Designing a minibinder against ribosomal protein bS16

The surface our binder covers is a mixed one, with a hydrophobic patch, a polar spot at the start of a helix, and loops rich in lysine and histidine. It belongs to the small ribosomal subunit protein bS16 from the Parcubacteria group.

Here is the target: MLVIRLQRIGKKHQAVFRIVLQDSRWKPQGKALEMLGFYNPHSKEKQIQTERVKFWISKGAQPSPTLHNMFVDAGIVTGEKVKHWQPKKGQAGKAKTEAKAEPVKEKIVAEASPAEVAS

And here is the starting binder, a helical protein of 94 residues: GNGEYLLTPRQGYEFQDQLAGVLIKAAENGRVDIAELREIVENFRLVVQSERADELYAKIDELFSKLDNGEISEEDAAYDIVDLMYDFIDEMFQ

Backbone model:
């Protein structure tokens, strides 16, 4: 399965995150299939290759929860923000409807051009 | 047990994503959510019960103690803890 995730680079206390396409089974520090951007939380600088991100999502790539929420804020995808996985009761979590309660299929905002809004 | 536990690649990415999220949200909010960071560490302890993680947890506990004593800032603690956990997870998959 292809995923879009954050890969840490940079020096100690200067973490910068690459936004990368990877196979979900590959090592976190493994090679990326494609570099899709970066985010520097220290400087707040970020760059997202919006068209490539939309392309891979349309092909079934799954963005990580943090990236999904970032993409919602940026208008790249639509939908509700998600919470990270956590074991609700230690590890014996409810295995309830996780397979069914997955978010509805996100629509890519193909033409979320803000140019139409002149304000 | 008392043996070493390994993360699956998916679990490793899930923890790293949460750690990155702490720093990203802190940059946007102007403050670290220390409670979220503690929760991530506690969840990690539930999954990774390896003797190799004992040193990691000791270092993290020391950093939280320094934070509580005012010896380091929330930002320094968060960067240090994220660095430690990211590196530990990366080493599990070398």
């Amino acid at each position: 399965m292809l995923v879009i995730r954050l890969q840490r680079i940079g020096k100690k206390h200067q973490a910068v995150f690459r936004i990368v396409l990877q196979d979900s089974r590959w090592k976190p520090q493994g090679k990326a299939l494609e570099m899709l951007g970066f985010y520097n939380p220290h400087s707040k600088e970020k760059q997202i290759q919006t068209e490539r991100v939309k392309f891979w999502i349309s092909k079934g790539a799954q963005p990580s929860p943090t990236l999904h929420n970032m993409f919602v804020d940026a208008g790249i995808v639509t939908g509700e923000k998600v919470k990270h996985w956590q074991p609700k009761k230690g590890q014996a979590g409810k295995a309830k409807t996780e397979a069914k309660a997955e978010p509805v299929k996100e629509k890519i905002v193909a033409e979320a051009s803000p140019a139409e809004v002149a304000s | 047990g008392n043996g070493e536990y390994l993360l699956t690649p998916r679990q490793g990415y899930e923890f790293q994503d949460q750690l990155a999220g702490v720093l990203i949200k802190a940059a946007e909010n102007g403050r670290v959510d220390i409670a979220e960071l503690r929760e991530i560490v506690e969840n990690f302890r539930l999954v990774v019960q390896s003797e190799r993680a004992d040193e990691l947890y000791a270092k993290i506990d020391e950093l939280f103690s320094k934070l509580d004593n005012g010896e380091i800032s929330e930002e320094d603690a968060a960067y240090d803890i994220v660095d430690l956990m990211y590196d530990f997870i990366d080493e599990m998959f070398q």

The binder lays its first helix across the target's Pro28, Thr66, Phe17 and Pro41, while its fourth helix faces the target's Arg8 and His13. Every structure and outcome here is a prediction, with no measured affinity behind it. Mutated residues always belong to the binder and their contact partners to the target. Each mutant is built on the current lead, the best design so far.

Mutant 1. We begin with D17G/L23F. Asp17 hydrogen-bonds to the target's Ser64, Thr66 and His84, and Leu23 rests on Phe17 and Pro41. The pair is predicted to weaken binding greatly. Phe23 keeps the leucine's partners, but Gly17 holds only a backbone hydrogen bond to Thr66. Losing the aspartate's polar network is the likelier cause, and the starting design stays in the lead.

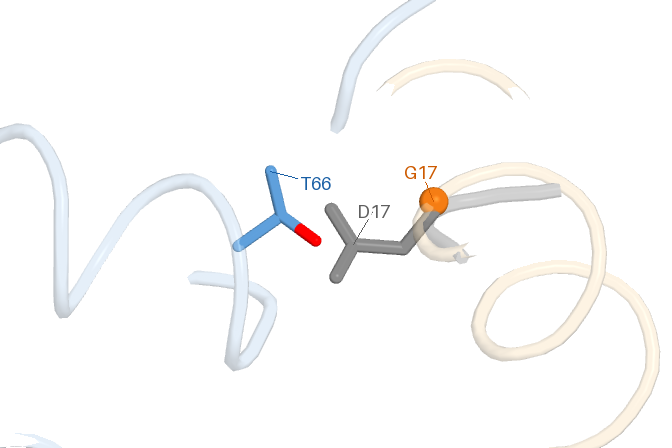
D17G beside the target's Thr66, with the old binder overlaid on the new pose; old side chains are gray, new ones orange and target residues blue. Dashes in these pictures mark polar contacts in a single prediction; the description keeps to bonds found in a majority of the models.

Mutant 2. In P9Y/E14Q, the original proline grazes the target's Arg25 and Trp26, and the glutamate grazes Trp85. We'd expect this variant to bind more strongly than the current lead. Tyr9 packs against Lys27 and Ile108, and Gln14 against Trp85. Either firmer contact could help, and both mutations go forward.

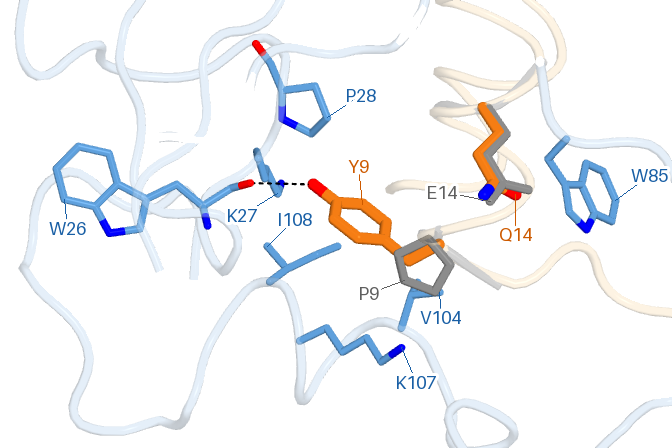
P9Y/E14Q near the target's Lys27, Trp85 and Ile108.

Mutant 3. Next comes D17G/E28L. In the current lead, Asp17 bonds to the target's Ser64 and Thr66, and Glu28 forms a salt bridge with Lys46. Predicted recognition of the target is far poorer. Gly17 again retains just its backbone bond, and Leu28 hardly reaches Lys46. The lost salt bridge may matter, but D17G is common to both large setbacks.

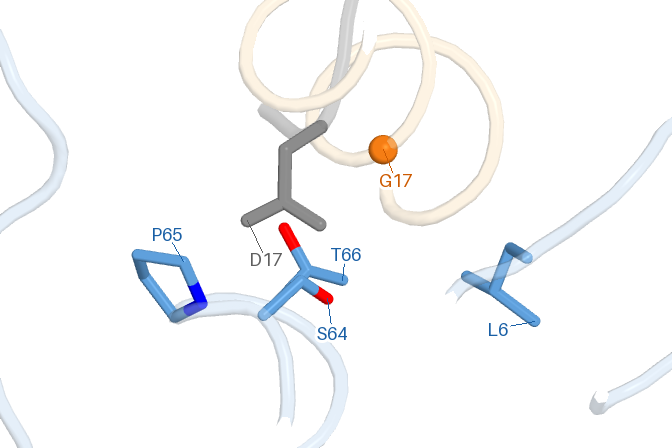
D17G facing the target's Ser64, Pro65 and Thr66.

Mutant 4. Q14S/A27S changes a glutamine lying on the target's Trp85 and an alanine lying on Pro41. This combination improves predicted binding. Ser14 mostly lets go of Trp85, while Ser27 keeps the packing and adds hydrogen bonds to Tyr39 and the Pro41 backbone. A small hydroxyl plausibly suits this edge of the hydrophobic patch, though we cannot separate the two mutations. Both join the lead.

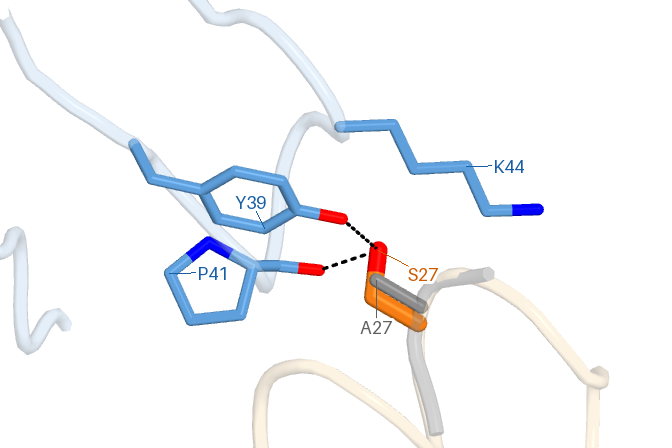
A27S among the target's Tyr39, Pro41 and Lys44.

Mutant 5. L6I/D17E alters a loop leucine that just brushes the target's Ala99, and the aspartate bonded to Ser64, Thr66 and His84. We'd expect much weaker binding than the current lead's. Ile6 has no lasting contact. Glu17 still reaches Ser64 and Thr66, but loses His84 as the binder shifts. The charge is unchanged, so side-chain length may be what this site is sensitive to.

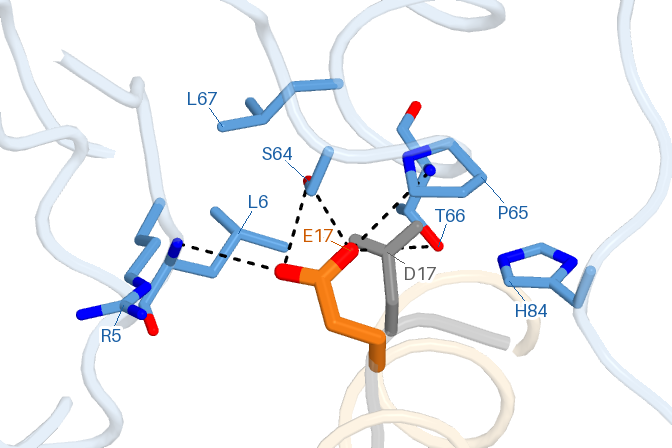
D17E with the target's Ser64, Thr66 and His84.

Mutant 6. In Q49R/D90N, the old glutamine lightly touches the target's Lys96, and the aspartate pairs with Arg8. Modelled recognition is about equal to the current lead's, so we keep the lead. Arg49 finds no stable partner, and Asn90 lies against Gln29. The binder's Asp87 also loses its salt bridge to Arg8, which suggests that not every acid around that arginine is needed.

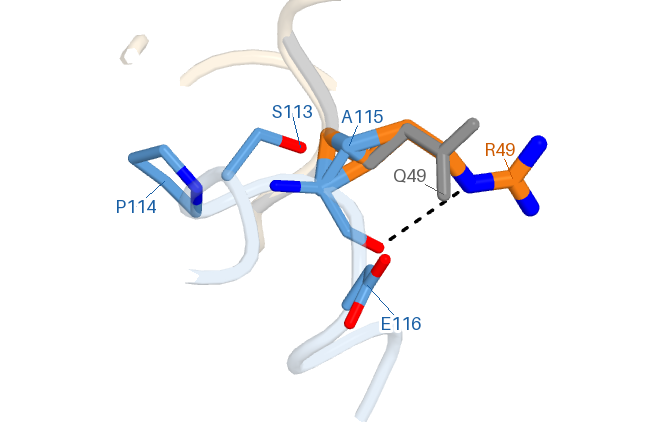
Q49R and the target's tail from Ser113 to Glu116.

Mutant 7. Now take N43Q/Y86W. Asn43 bonds to the target's Gln86 and lies on Pro87, while Tyr86 packs against Arg8 and Phe17. The pair has little effect on predicted binding and is left behind. Gln43 moves to Trp85, and Trp86 keeps the tyrosine's partners while adding Gln7. That site seems to accept either aromatic ring.

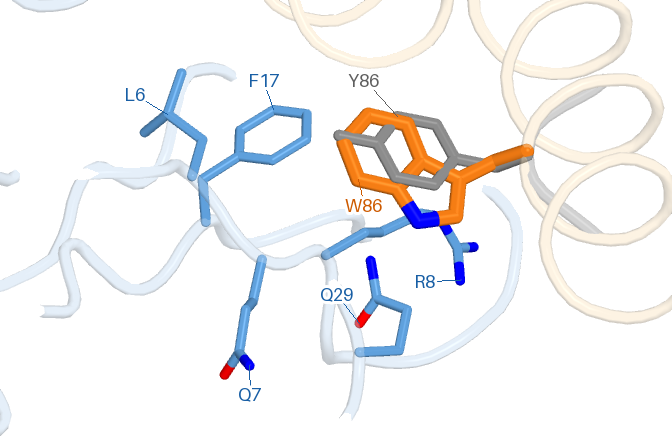
Y86W against the target's Gln7, Arg8 and Phe17.

Mutant 8. D17T/S27W replaces the aspartate at the target's Ser64, Thr66 and His84, and the serine at Tyr39 and Pro41. We'd expect binding to fall far below the current lead's. Thr17 keeps only the backbone bond to Thr66. Trp27 spreads over Tyr39 and Lys44 through Lys46, and the binder shifts. Its bulk may contribute, but the loss fits the other Asp17 replacements.

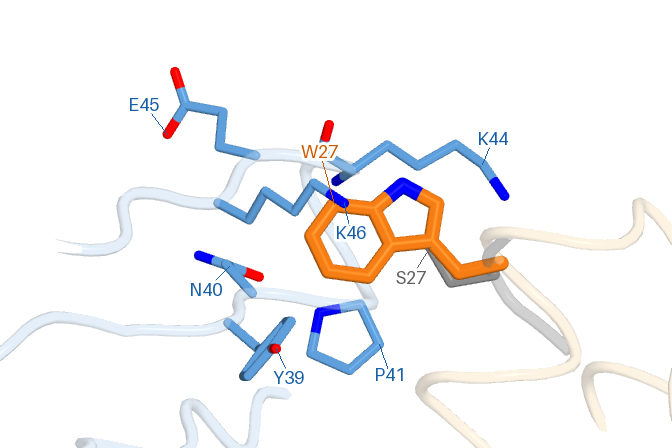
S27W beside the target's Tyr39, Lys44, Glu45 and Lys46.

Mutant 9. In E4Q/A20V, the loop glutamate has no regular partner, and the alanine sits on the target's Phe17. Predicted recognition is poorer than in the current lead. Gln4 stays free, while Val20 touches both Leu6 and Phe17, and the binder's Ser27 comes off Pro41. The branched side chain may wedge the helix out of place despite its added contact.

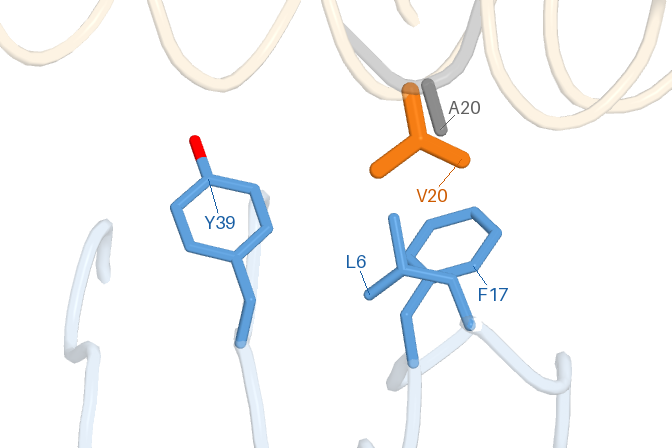
A20V with the target's Leu6, Phe17 and Tyr39.

Mutant 10. L23R/D90T changes the leucine on the target's Phe17 and Pro41, and the aspartate paired with Arg8. Predicted binding is essentially unchanged, and the lead stands. Arg23 packs on the same residues, presumably through the nonpolar part of its side chain. Thr90 only skims Gln29, so the salt bridge from position 90 again looks dispensable.

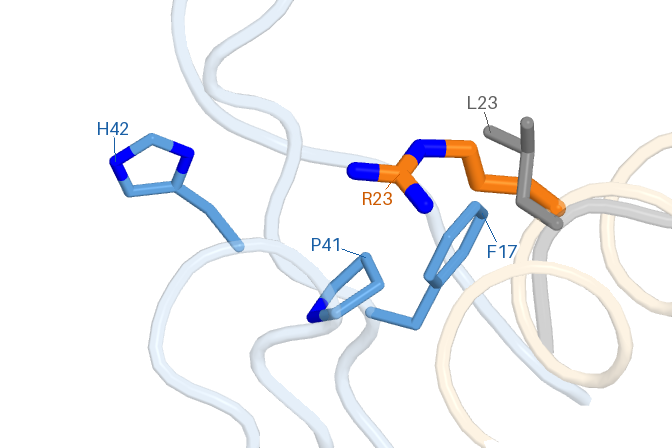
L23R over the target's Phe17, Pro41 and His42.

Mutant 11. We turn to Y13W/L46A. Tyr13 packs against the target's Arg5, Pro28 and Ser64 and hydrogen-bonds to the Leu6 backbone, while Leu46 covers Pro87 and Lys89. We'd expect weaker binding than the current lead's. Trp13 gains Val3 but gives up Pro28 and the hydrogen bond, and Ala46 has no steady contact. Either loss could be responsible.

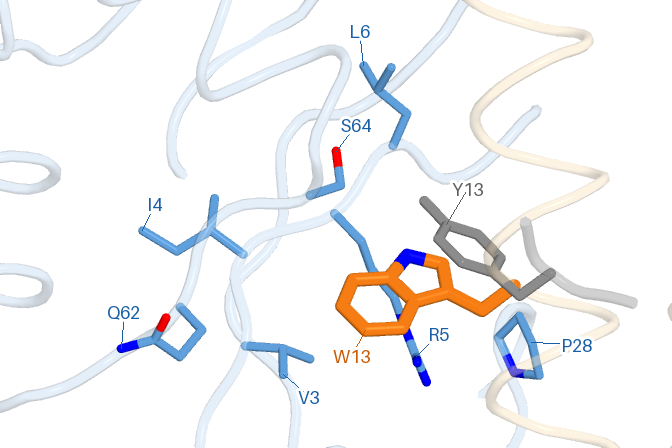
Y13W among the target's Val3, Arg5, Leu6, Pro28 and Ser64.

Mutant 12. Y5R/F93S replaces a loop tyrosine with no fixed partner and a phenylalanine resting on the target's Pro28. Modelled recognition matches the current lead's, and neither mutation is kept. Neither new residue makes a lasting contact, so the ring at position 93 apparently contributes little in this design.

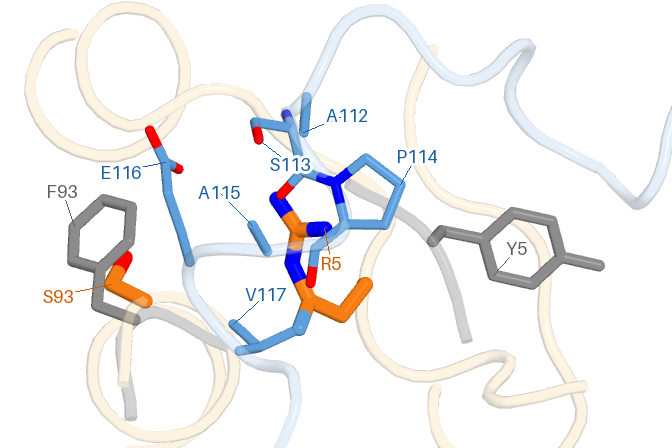
Y5R/F93S, with the target's tail from Ala112 to Val117.

Mutant 13. Y5A/Y79F changes that same free tyrosine and another that lies on the target's His13 and bonds to the His42 backbone. The pair leaves predicted binding about where it was, so the lead stays. Ala5 brushes Ala95 and Lys96, and Phe79 settles on Pro41 and His42. New packing may make up for the missing hydroxyl.

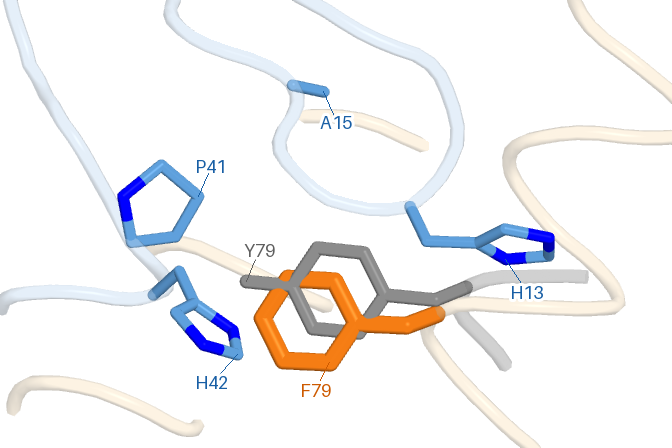
Y79F near the target's His13, Pro41 and His42.

Mutant 14. In N43S/D80N, the old asparagine contacts the target's Gln86 and Pro87, and the aspartate hydrogen-bonds to His13. We'd expect this variant to bind more weakly than the current lead. Yet Ser43 and Asn80 keep all those partners, so the contacts don't explain the result. Removing a negative charge opposite a basic loop is one possibility.

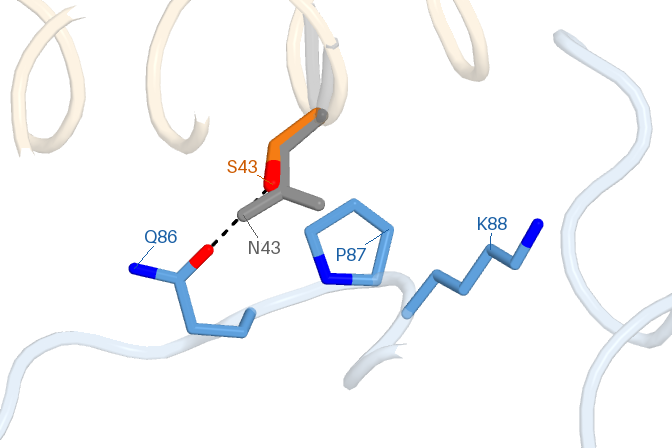
N43S beside the target's Gln86, Pro87 and Lys88.

Mutant 15. Y9Q/F93W changes the tyrosine now lying on the target's Trp26 and Lys27, and the phenylalanine on Pro28. Predicted recognition improves over the current lead. Gln9 hydrogen-bonds to the backbone of Ser24 and Trp26 and packs on Pro28, where Trp93 also sits. An amide is well suited to exposed loop backbone, which may explain the gain. We carry both forward.

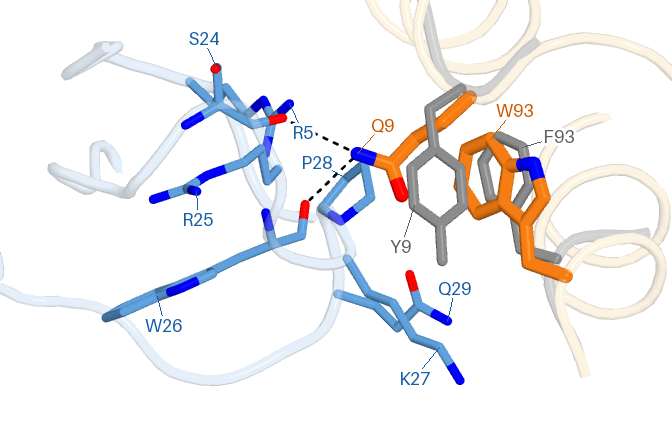
Y9Q/F93W around the target's Ser24, Trp26 and Pro28.

Mutant 16. S27A/W93F restores two starting residues, replacing the serine bonded to the target's Pro41 backbone and the tryptophan on Pro28. It has no clear effect on predicted binding, and the lead is retained. Ala27 packs against Tyr39 and Pro41, and Phe93 barely reaches Lys27. The binder's Gln9 also loses its loop contacts, so we should be cautious about crediting earlier gains to any one hydrogen bond.

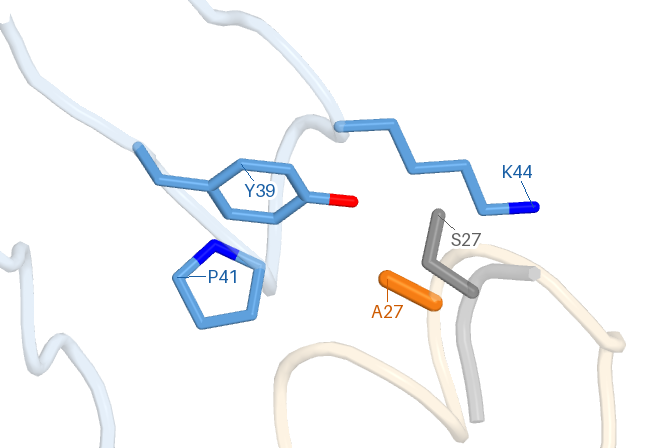
S27A with the target's Tyr39, Pro41 and Lys44.

Mutant 17. In Q16L/Q18Y, Gln16 just grazes the target's Pro28, while Gln18 lies on His84 and bonds to Gln86. We'd expect far weaker binding than the current lead's. Leu16 packs on Pro28, and Tyr18 keeps both of the glutamine's partners. The binder's Gln9 loses its grip, but that was tolerated in the previous mutant, so the contacts leave this large drop unexplained.

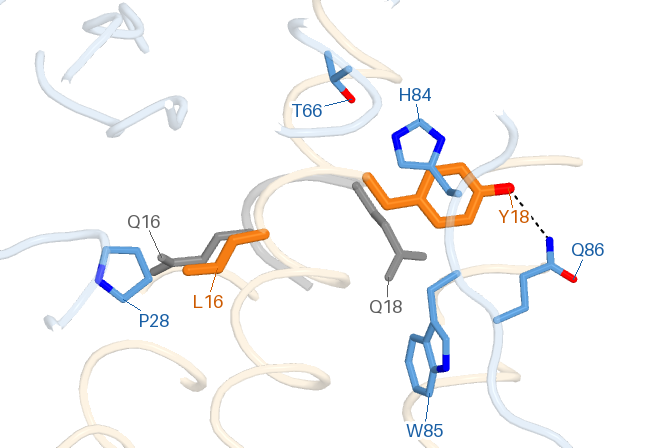
Q16L/Q18Y near the target's Pro28, His84 and Gln86.

Mutant 18. Y13D/L46D puts acids in place of the tyrosine at the target's Arg5, Leu6 and Pro28 and the leucine at Lys89. Modelled recognition is poorer than in the current lead. Asp13 forms a salt bridge with Arg5 but loses the ring's packing and the backbone bond, and Asp46 finds no partner. As in mutant 11, lost packing at either position is a plausible cause.

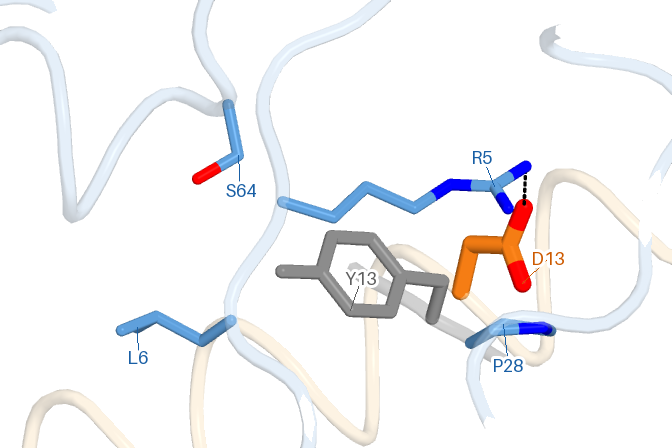
Y13D facing the target's Arg5, Leu6, Pro28 and Ser64.

The best design overall is mutant 15, which differs from the start by P9Q/E14S/A27S/F93W. It has a confidently modelled interface and is predicted to bind far better than the starting design.

Its sequence is: GNGEYLLTQRQGYSFQDQLAGVLIKASENGRVDIAELREIVENFRLVVQSERADELYAKIDELFSKLDNGEISEEDAAYDIVDLMYDFIDEMWQ

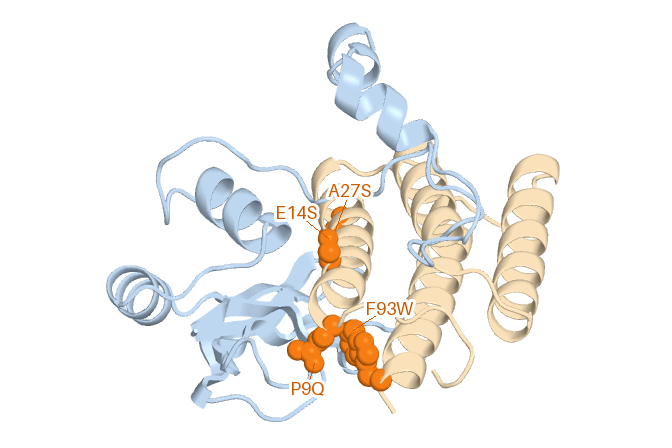
The final complex, with the target pale blue, the binder pale orange and the side chains that differ from the start shown as orange spheres.

So what does this target want from a binder? Above all, the predictions favor aspartate at binder position 17, bonded to the target's Ser64, Thr66 and His84. Every mutant replacing it, even with glutamate, fares far worse, although each carries a second mutation. They also favor keeping the binder's Tyr13 against the target's Arg5 and Pro28, and its Leu46 against Lys89, two positions tested only together.

Over the target's Phe17, Tyr39 and Pro41, the models favor small side chains at binder positions 20 and 27, with leucine or arginine acceptable at 23. Glutamine at 9 appears to suit the loop around the target's Trp26. On the fourth helix, aromatics at 79 and 86 and acids facing the target's Arg8 and His13 complete the predicted interface, while positions 90 and 93 are forgiving.

The predictions argue against adding bulk at binder positions 20 and 27, putting leucine and tyrosine together at 16 and 18, or shortening Asn43 while neutralizing Asp80. On this surface, an extra contact often fails to bring stronger predicted binding, and preserving the fit of the first helix seems to count for more.